# Editing a minibinder against a zinc ribbon domain-containing protein

The target is a zinc ribbon domain-containing protein from Microbacteriaceae.

Target sequence: MPTFIPAQPRLSAIVRADASGELTISGTSRALIATDTARIRAGIIARCAAIGRQVGRPVRLTVADVDGTYQLGIHPDAFVQILNPDGTVDDAPESAQRIIGDSPCRHCSTPQSLRNNYCTLCGVKSPHDVEAGPASLRERDYQ

Starting minibinder sequence: NEEDKKIYRLIVTVTRYSGLPSRKRSFQIILETKHKKLLKWLKAFVEATYGGEDSKIEFEVRR

Here is the predicted structure of the unmutated complex.
């Protein structure tokens, strides 16, 4: 069953080939600069996911990318989907893979669901809120 | 018709170098999508989730 993602709050981004970009949140723009475009995209995802956590649902992001303009649905756990023209995304479990497994808390390193708004052990808010990636990620698969 | 569903499989290998002395640990994640343009955003999602100073992330795309 497709899920409709409302257009509010208004989020838009520009990603340029020179690893520069912009993120506009409800009319307020911020310049983005990073070492490569992947880091620009990662920063955009992280900020949009944080907004999704605040509003308690996926948010819609309009992207002007190097290869065209399109819309994304960005979930509170930072998972990303393409929006259909009618503003819907396909069912997340069937139409997209999610990362399976836990990610460590930014404070206590306890592994837990990316969906948690608070750490299940230490109680810190937004236990997965990282800027450049999970430097505190615990290795689970090869110990 | 049986080939109509073009599914891209993004295979992600994360290698972490933890501690001193250095230790190397690797694990894999597989993400699937029918949207080719989503691949670069899925790569960015992985970088945001597993990236870091002591991490190496490798991507392979298969169909």
């Amino acid at each position: 069953m497709p899920t409709f993602i409302p257009a509010q709050p208004r989020l838009s981004a520009i990603v340029r080939a020179d690893a520069s970009g912009e993120l506009t949140i409800s009319g307020t723009s911020r310049a983005l600069i990073a070492t490569d475009t992947a880091r620009i995209r990662a920063g955009i995802i992280a900020r949009c996911a944080a907004i999704g956590r605040q509003v308690g649902r996926p948010v819609r992001l309009t992207v002007a990318d190097v290869d065209g303009t399109y819309q994304l649905g960005i979930h509170p756990d930072a998972f990303v989907q393409i929006l259909n023209p009618d503003g819907t995304v396909d069912d997340a479990p069937e139409s997209a893979q999610r990362i399976i497994g836990d990610s460590p808390c930014r404070h206590c390193s306890t592994p837990q669901s990316l969906r948690n708004n608070y750490c299940t052990l230490c109680g810190v808010k937004s236990p997965h809120d990282v800027e450049a990636g999970p430097a505190s990620l615990r290795e689970r698969d090869y110990q | 018709n049986e080939e109509d569903k073009k599914i891209y499989r993004l295979i992600v290998t994360v290698t972490r170098y933890s501690g001193l002395p250095s230790r190397k640990r690797s694990f894999q994640i597989i993400l699937e999508t029918k949207h080719k343009k989503l691949l670069k955003w899925l790569k960015a999602f992985v970088e945001a989730t597993y990236g870091g100073e002591d991490s190496k992330i490798e991507f392979e795309v298969r169909r």

All structures and binding effects described here are computed predictions, and none has been measured.

## Step 1: Leu38Arg/Lys40Leu/Ala48Gly

Against the starting design, our first template, Leu38Arg/Lys40Leu/Ala48Gly is predicted to lose on binding. All three positions lie in the binder's helix. Leu38 rests against target Val80, Gln81 and Ile82, Lys40 forms salt bridges with target Asp65 and Asp67, and Ala48 grazes the target.

The variant has no reliable pose, so its contacts are unknown. Burying a charge, removing salt bridges and loosening the helix with glycine could each contribute. The template stays.

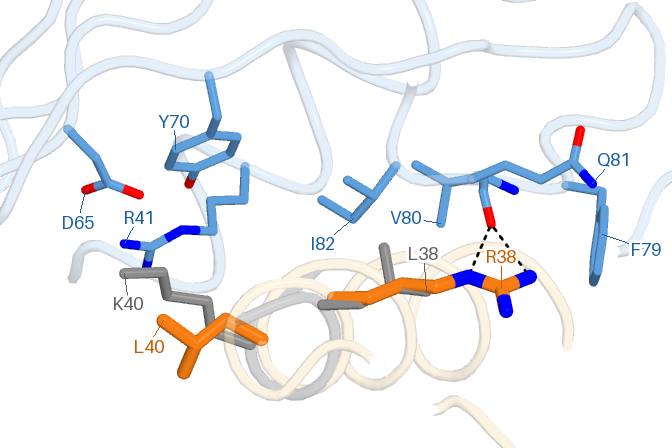
Leu38Arg and Lys40Leu, with old side chains in gray, new ones in orange, and target residues including Asp65, Val80 and Ile82 in blue. In every panel, a dashed line is a polar contact in that particular model; some don't hold up in repeat predictions, and the text doesn't count them.

## Step 2: Glu32Ser/Ala44Trp/Ala48Glu

With Glu32Ser/Ala44Trp/Ala48Glu, predicted binding goes down sharply. In the template, helix residue Ala44 sits against target Arg41 and Ala42, while Glu32, on the binder's second strand, has no lasting contact. Tryptophan may be too large for the space alanine fills, but the variant cannot be placed with confidence and no edit is isolated. None is kept.

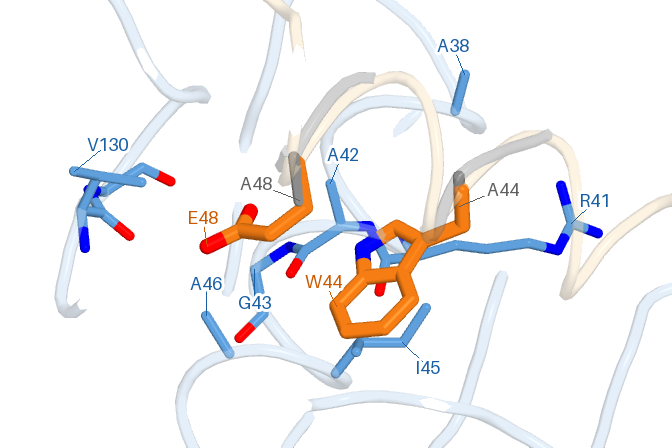
Ala48Glu and Ala44Trp laid onto the template's pose, near target Arg41, Ala42 and Val130.

## Step 3: Ser26Met/Ala44Tyr/Phe45Val

Ser26Met/Ala44Tyr/Phe45Val is expected to weaken the complex greatly. The binder's Ser26, on the second strand, makes no steady contact, whereas its helix residue Phe45 lies against target Ala78, Phe79 and Ile99. No dependable pose emerges. Valine could leave that hydrophobic patch uncovered while tyrosine crowds binder position 44. The template is unchanged.

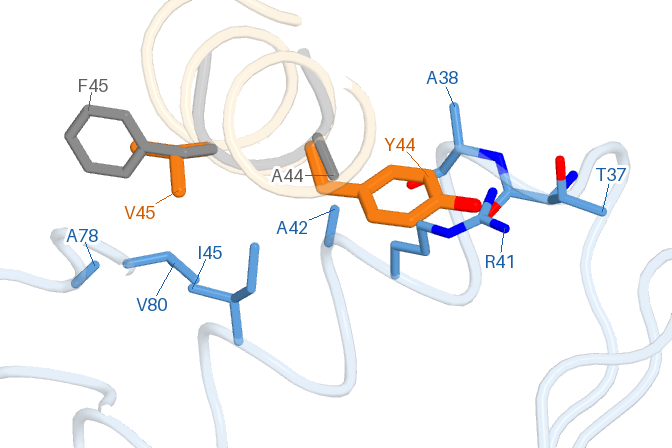
Ala44Tyr and Phe45Val overlaid on the template's pose, with target Arg41, Ala42 and Ala78.

## Step 4: Gln28Phe/Ile29Trp/Lys40Trp

Taken as a set, Gln28Phe/Ile29Trp/Lys40Trp appears to strongly disfavor binding in the prediction. Binder strand residues Gln28 and Ile29 have no regular target partner, so large rings there might disturb the binder's own fold. Tryptophan at binder position 40 also cannot pair with target Asp65 and Asp67 as lysine does. The new contacts are unresolved, and the edits are dropped.

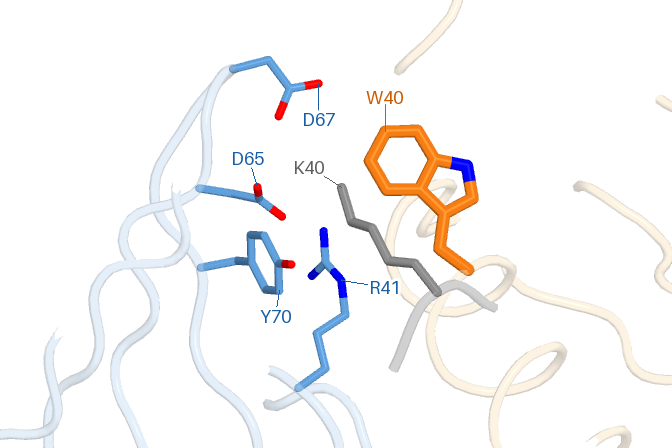
Lys40Trp beside target Arg41, Asp65, Asp67 and Tyr70.

## Step 5: Leu31Tyr/Ala44Val/Tyr50Leu

Against the template, Leu31Tyr/Ala44Val/Tyr50Leu is predicted to lose heavily on binding. Binder Leu31 reaches from the second strand to target Ile99, while binder Tyr50, late in the helix, has no stable contact. Valine at position 44 adds bulk and suits a helix less well than alanine. Without a trustworthy pose, any of these edits could be responsible, and the template stands.

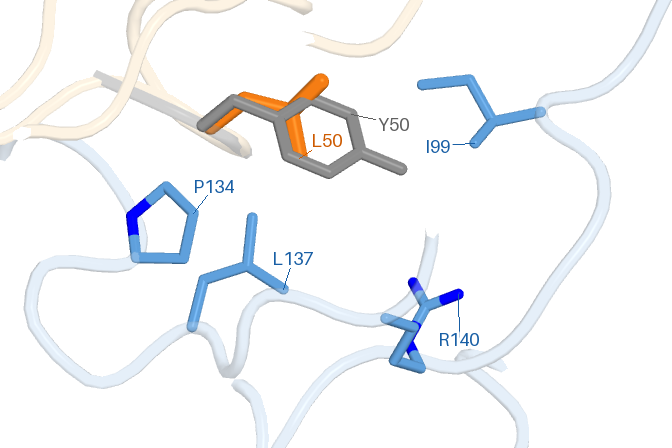
Tyr50Leu placed on the template's pose, with target Ile99, Pro134, Leu137 and Arg140.

## Step 6: Ala44Asp

With Ala44Asp alone, computed binding falls steeply. An acid beside target Arg41 might look attractive, yet the variant finds no convincing pose. The alanine's methyl group probably fits so closely against target Arg41 and Ala42 that a larger, charged group has neither room nor enough water around it. The binder keeps Ala44.

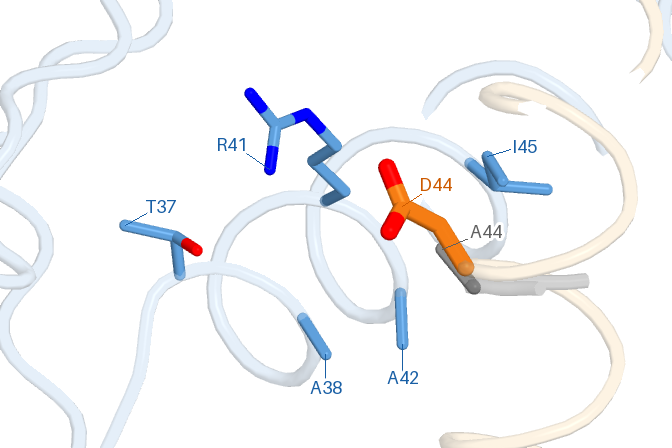
Ala44Asp laid onto the template's pose, among target Ala38, Arg41, Ala42 and Ile45.

## Step 7: Leu31Ala/Glu32Tyr/Lys40Asn

Leu31Ala/Glu32Tyr/Lys40Asn is expected to leave the complex much weaker. Alanine shortens the binder side chain that meets target Ile99, and asparagine removes the charge that pairs with target Asp65 and Asp67. Both are plausible costs, although the variant's placement is uncertain and the tyrosine's effect cannot be separated. Nothing carries forward.

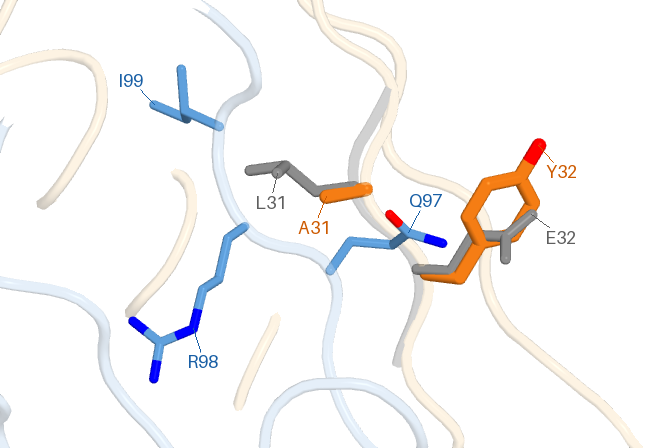
Glu32Tyr and Leu31Ala overlaid on the template's pose, alongside target Gln97, Arg98 and Ile99.

## Step 8: Gln28Leu/Glu32Trp/Lys37Arg

Taken together, Gln28Leu/Glu32Trp/Lys37Arg appears to disfavor modelled binding. Of these binder residues, only Lys37 in the helix steadily touches the target, at Tyr70 and Ile82. Arginine keeps the charge but has a broader tip, and the strand edits swap polar groups for hydrophobic ones. No firm pose shows which matters, and the template stays.

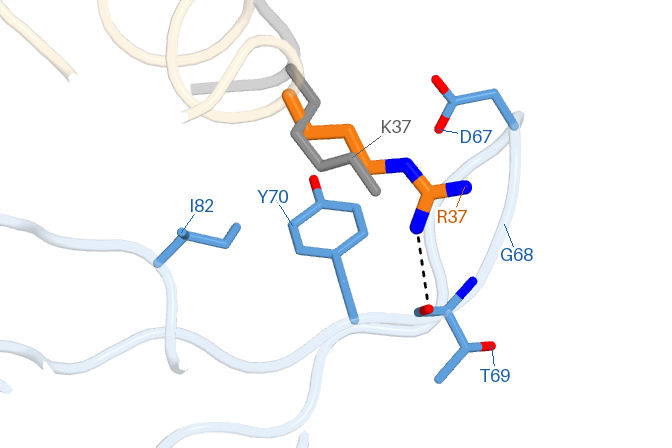
Lys37Arg near target Asp67, Tyr70 and Ile82.

## Step 9: Ala44Leu

Against the template, Ala44Leu is predicted to lose on binding by a wide margin. Alanine's fit against target Arg41 and Ala42 gives way to an ill-defined complex. Leucine is uncharged and comfortable in helices, so this result and Ala44Asp together point to size as the likely problem. Alanine is retained.

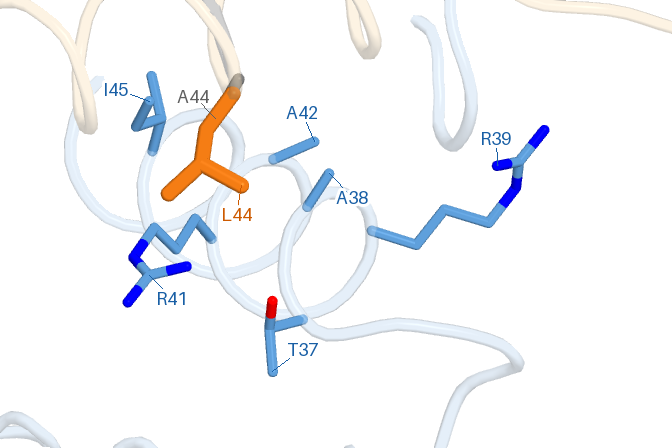
Ala44Leu placed on the template's pose, facing target Ala38, Arg41 and Ala42.

## Step 10: Leu38Arg/Ala48His/Thr49Phe

With Leu38Arg/Ala48His/Thr49Phe, predicted binding drops a long way. As in step 1, arginine replaces the leucine lying against target Val80 and Ile82, whose hydrophobic side chains offer little to a charge. Larger residues also replace binder Ala48 and Thr49, which have slight and no steady contact, respectively. The pose is unresolved, so the cause stays open and the edits are discarded.

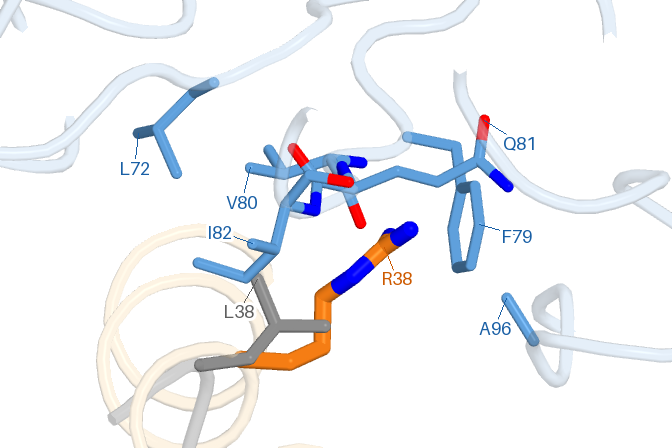
Leu38Arg laid onto the template's pose, near target Leu72, Val80, Gln81 and Ile82.

## Step 11: Ile30Thr/Glu32Ser/Ala44Tyr

Ile30Thr/Glu32Ser/Ala44Tyr is expected to weaken the complex severely. Binder strand residues Ile30 and Glu32 have no persistent contacts to lose, and the variant yields no credible pose. Tyrosine crowding target Arg41 and Ala42 would fit the single edits at binder position 44, though the strand changes may add to the loss. The template holds.

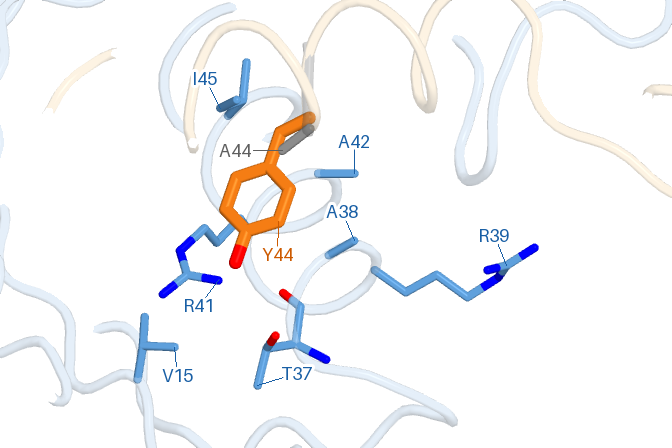
Ala44Tyr overlaid on the template's pose, with target Ala38, Arg41, Ala42 and Ile45.

## Step 12: Leu31Ala

Taken on its own, Leu31Ala appears to strongly disfavor binding in the prediction. Leucine touches target Ile99, and trimming it leaves the binder without a settled position. A modest-looking contact can therefore belong to an important residue, perhaps because the leucine also supports the binder's own fold. Leu31 stays in the template.

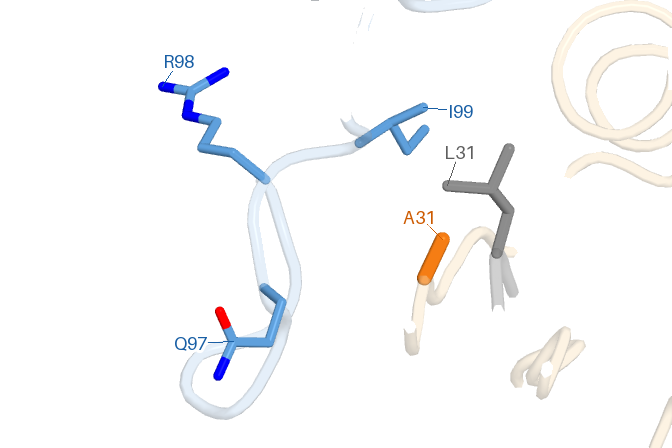
Leu31Ala beside target Gln97, Arg98 and Ile99.

## Step 13: His35Asn/Phe45Glu/Gly51Ser

Against the template, His35Asn/Phe45Glu/Gly51Ser is predicted to bind far less well. In the binder's loops, His35 leans on target Ile82 and Gly51 has no steady partner. Glutamate replaces the ring covering target Ala78, Phe79 and Ile99, probably a poor exchange on a nonpolar surface. The new contacts cannot be established, nor the edits separated, and none is kept.

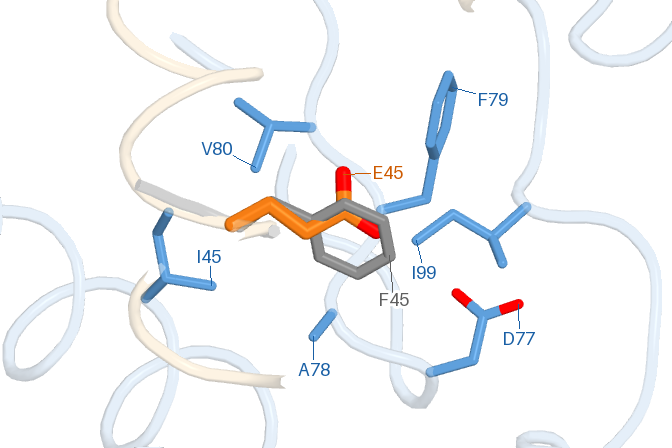
Phe45Glu placed on the template's pose, near target Asp77, Ala78, Phe79 and Ile99.

## Step 14: Glu32Tyr/Lys40Val/Ala44Thr

With Glu32Tyr/Lys40Val/Ala44Thr, computed binding goes down sharply. Valine cannot make lysine's salt bridges to target Asp65 and Asp67, and threonine adds bulk against target Arg41 and Ala42. Both also branch close to the backbone, which tends to destabilize a helix. With no reliable pose these remain possible explanations, and the template is unchanged.

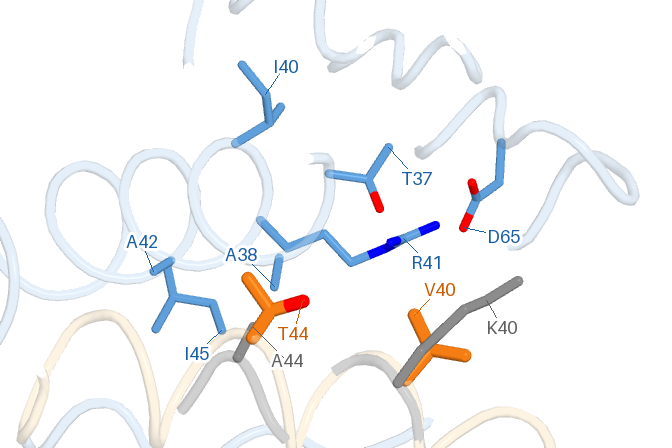
Lys40Val and Ala44Thr laid onto the template's pose, with target Arg41, Ala42 and Asp65.

## Step 15: Phe45Tyr/Glu47Ile/Thr49Lys

Phe45Tyr/Glu47Ile/Thr49Lys is expected to strengthen the complex greatly. In the binder's helix, Tyr45 keeps a ring against target Ala78 and Phe79 but no longer touches Ile99. Binder positions 47 and 49 previously had no steady contacts. Now Ile47 gives target Ala42 a hydrophobic partner, and Lys49 brushes target Asp77, Val130 and Glu131, an acidic neighborhood that may suit its charge.

Elsewhere, binder Glu32 gains a backbone-to-backbone hydrogen bond with target Ala96. Target Asp65 trades its salt bridge with binder Lys40 for a hydrogen bond with binder Trp41. No single edit can take the credit, and all three pass into the new template.

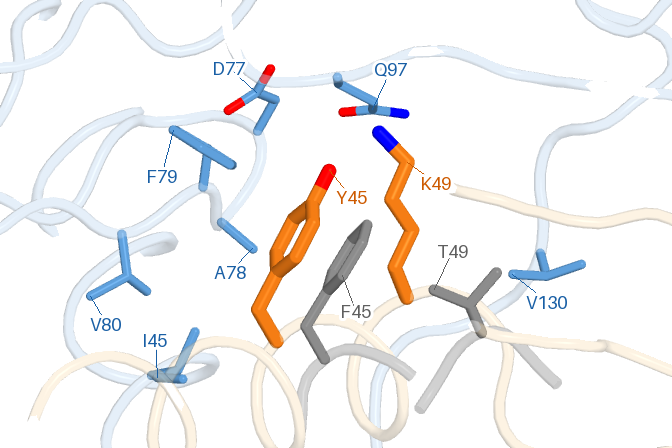
Phe45Tyr and Thr49Lys with target Asp77, Ala78, Phe79, Gln97 and Val130.

## Step 16: Ser18Asp

Taken on its own, Ser18Asp appears roughly binding-neutral in the prediction. Ser18, in a binder loop, only grazes target Pro104, and aspartate makes no lasting contact. A hydrogen bond between binder His35 and target Asp90 also disappears, suggesting that neither interaction matters much here. The template keeps serine.

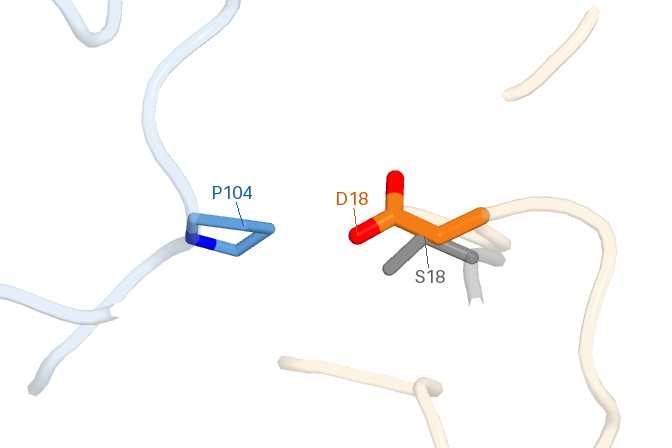
Ser18Asp with target Pro104.

## Step 17: Trp41Phe

Against the template, Trp41Phe is predicted to lose heavily on binding. From the binder's helix, Trp41 nestles among target Val15, Arg41, Ile44, Ile45, Val63, Tyr70 and Leu72, with hydrogen bonding to Asp65 and Tyr70. The variant has no dependable pose. Phenylalanine is smaller and lacks the ring NH, so it probably satisfies neither this mostly hydrophobic pocket nor its polar edge. Tryptophan stays.

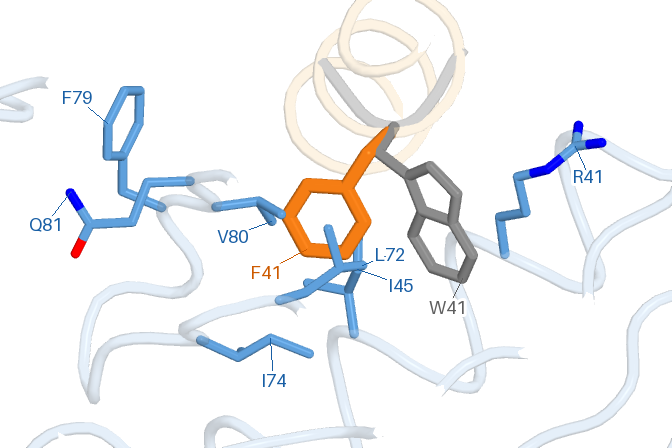
Trp41Phe overlaid on the template's pose, among target Arg41, Ile45, Leu72 and Val80.

## Step 18: Lys49Phe

With Lys49Phe, predicted binding falls steeply. Lysine's light contacts with target Asp77, Val130 and Glu131 give way to a glancing touch on target Leu114, and the binder shifts. Target Asp65 loses its hydrogen bond with binder Trp41 and pairs again with binder Lys40.

Such faint contacts hardly explain so large a loss, though lysine's attraction to the nearby acids may help orient the helix. The template retains Lys49.

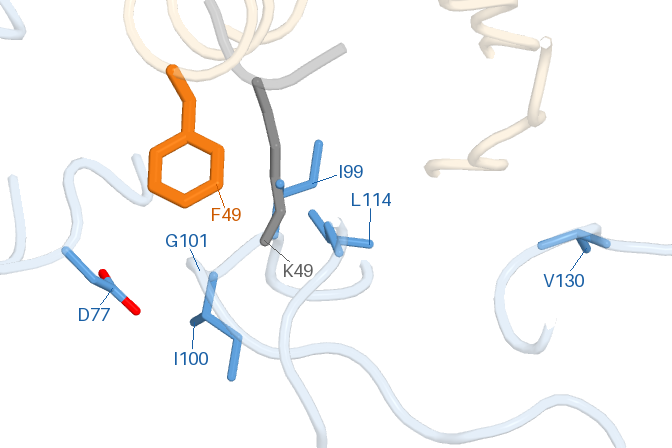
Lys49Phe with target Asp77, Ile99, Leu114 and Val130.

## Step 19: Leu38Phe

Leu38Phe is expected to strengthen the complex with the target. Phenylalanine preserves leucine's contacts with target Val80, Gln81 and Ile82 and also reaches Leu72. It probably fills this hydrophobic site more fully, without the charge that arginine brings.

Binder Lys40 now touches and hydrogen-bonds to target Tyr70, and its charge is no longer close to that of target Arg41. Binder Ala48 settles against target Ile45. In exchange, binder Lys37 leaves target Ile82, and binder Trp41 loses its hydrogen bond to target Tyr70. The edit is kept.

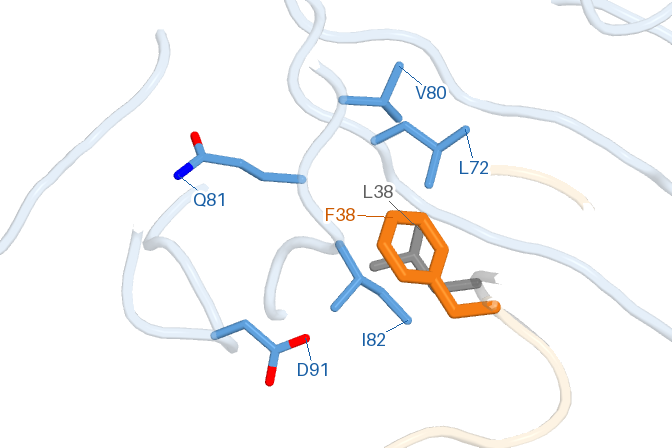
Leu38Phe among target Leu72, Val80, Gln81 and Ile82.

## The design with Leu38Phe/Phe45Tyr/Glu47Ile/Thr49Lys

The best design overall combines steps 15 and 19. It is predicted to bind far better than the start, and its interface is modelled with confidence.

Final sequence: NEEDKKIYRLIVTVTRYSGLPSRKRSFQIILETKHKKFLKWLKAYVIAKYGGEDSKIEFEVRR

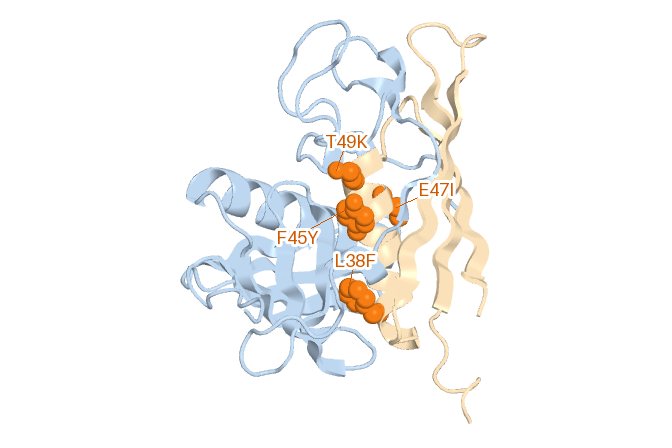
The whole final complex, with the target in pale blue, the binder in pale orange, and side chains that differ from the start as orange spheres.

## What this target wants from a binder

The predictions favor a binder helix with aromatic side chains at positions 38, 41 and 45. Trp41 fills the pocket around target Val15, Ile45, Val63 and Leu72 and hydrogen-bonds to target Asp65. Binder Phe38 covers target Leu72, Val80 and Ile82. Binder Tyr45 lies on target Ala78 and Phe79 and, in the final model, hydrogen-bonds to target Gln97.

Around these rings, they favor a small alanine at binder position 44, a lysine at 40 to pair with target Asp67, and a lysine at 49, which finally rests on target Val130. Binder Ile47 and Ala48 offer nonpolar surface to target Ala42, although neither position is tested alone.

The binder's second strand supplies another part of the interface. Its Ile30 and Glu32 form backbone hydrogen bonds with target Arg98 and Ala96, respectively, and Glu32 also forms a salt bridge with that arginine. Between them, binder Leu31, now against target Gln97, is worth keeping at full size.

The clearest things to avoid in the binder, each predicted from single edits, are enlarging Ala44, shrinking Leu31 or Trp41, and replacing Lys49 with phenylalanine. Placing a charge at position 38 or 45, or removing the one at 40, also looks unfavorable, though that evidence comes only from combined edits.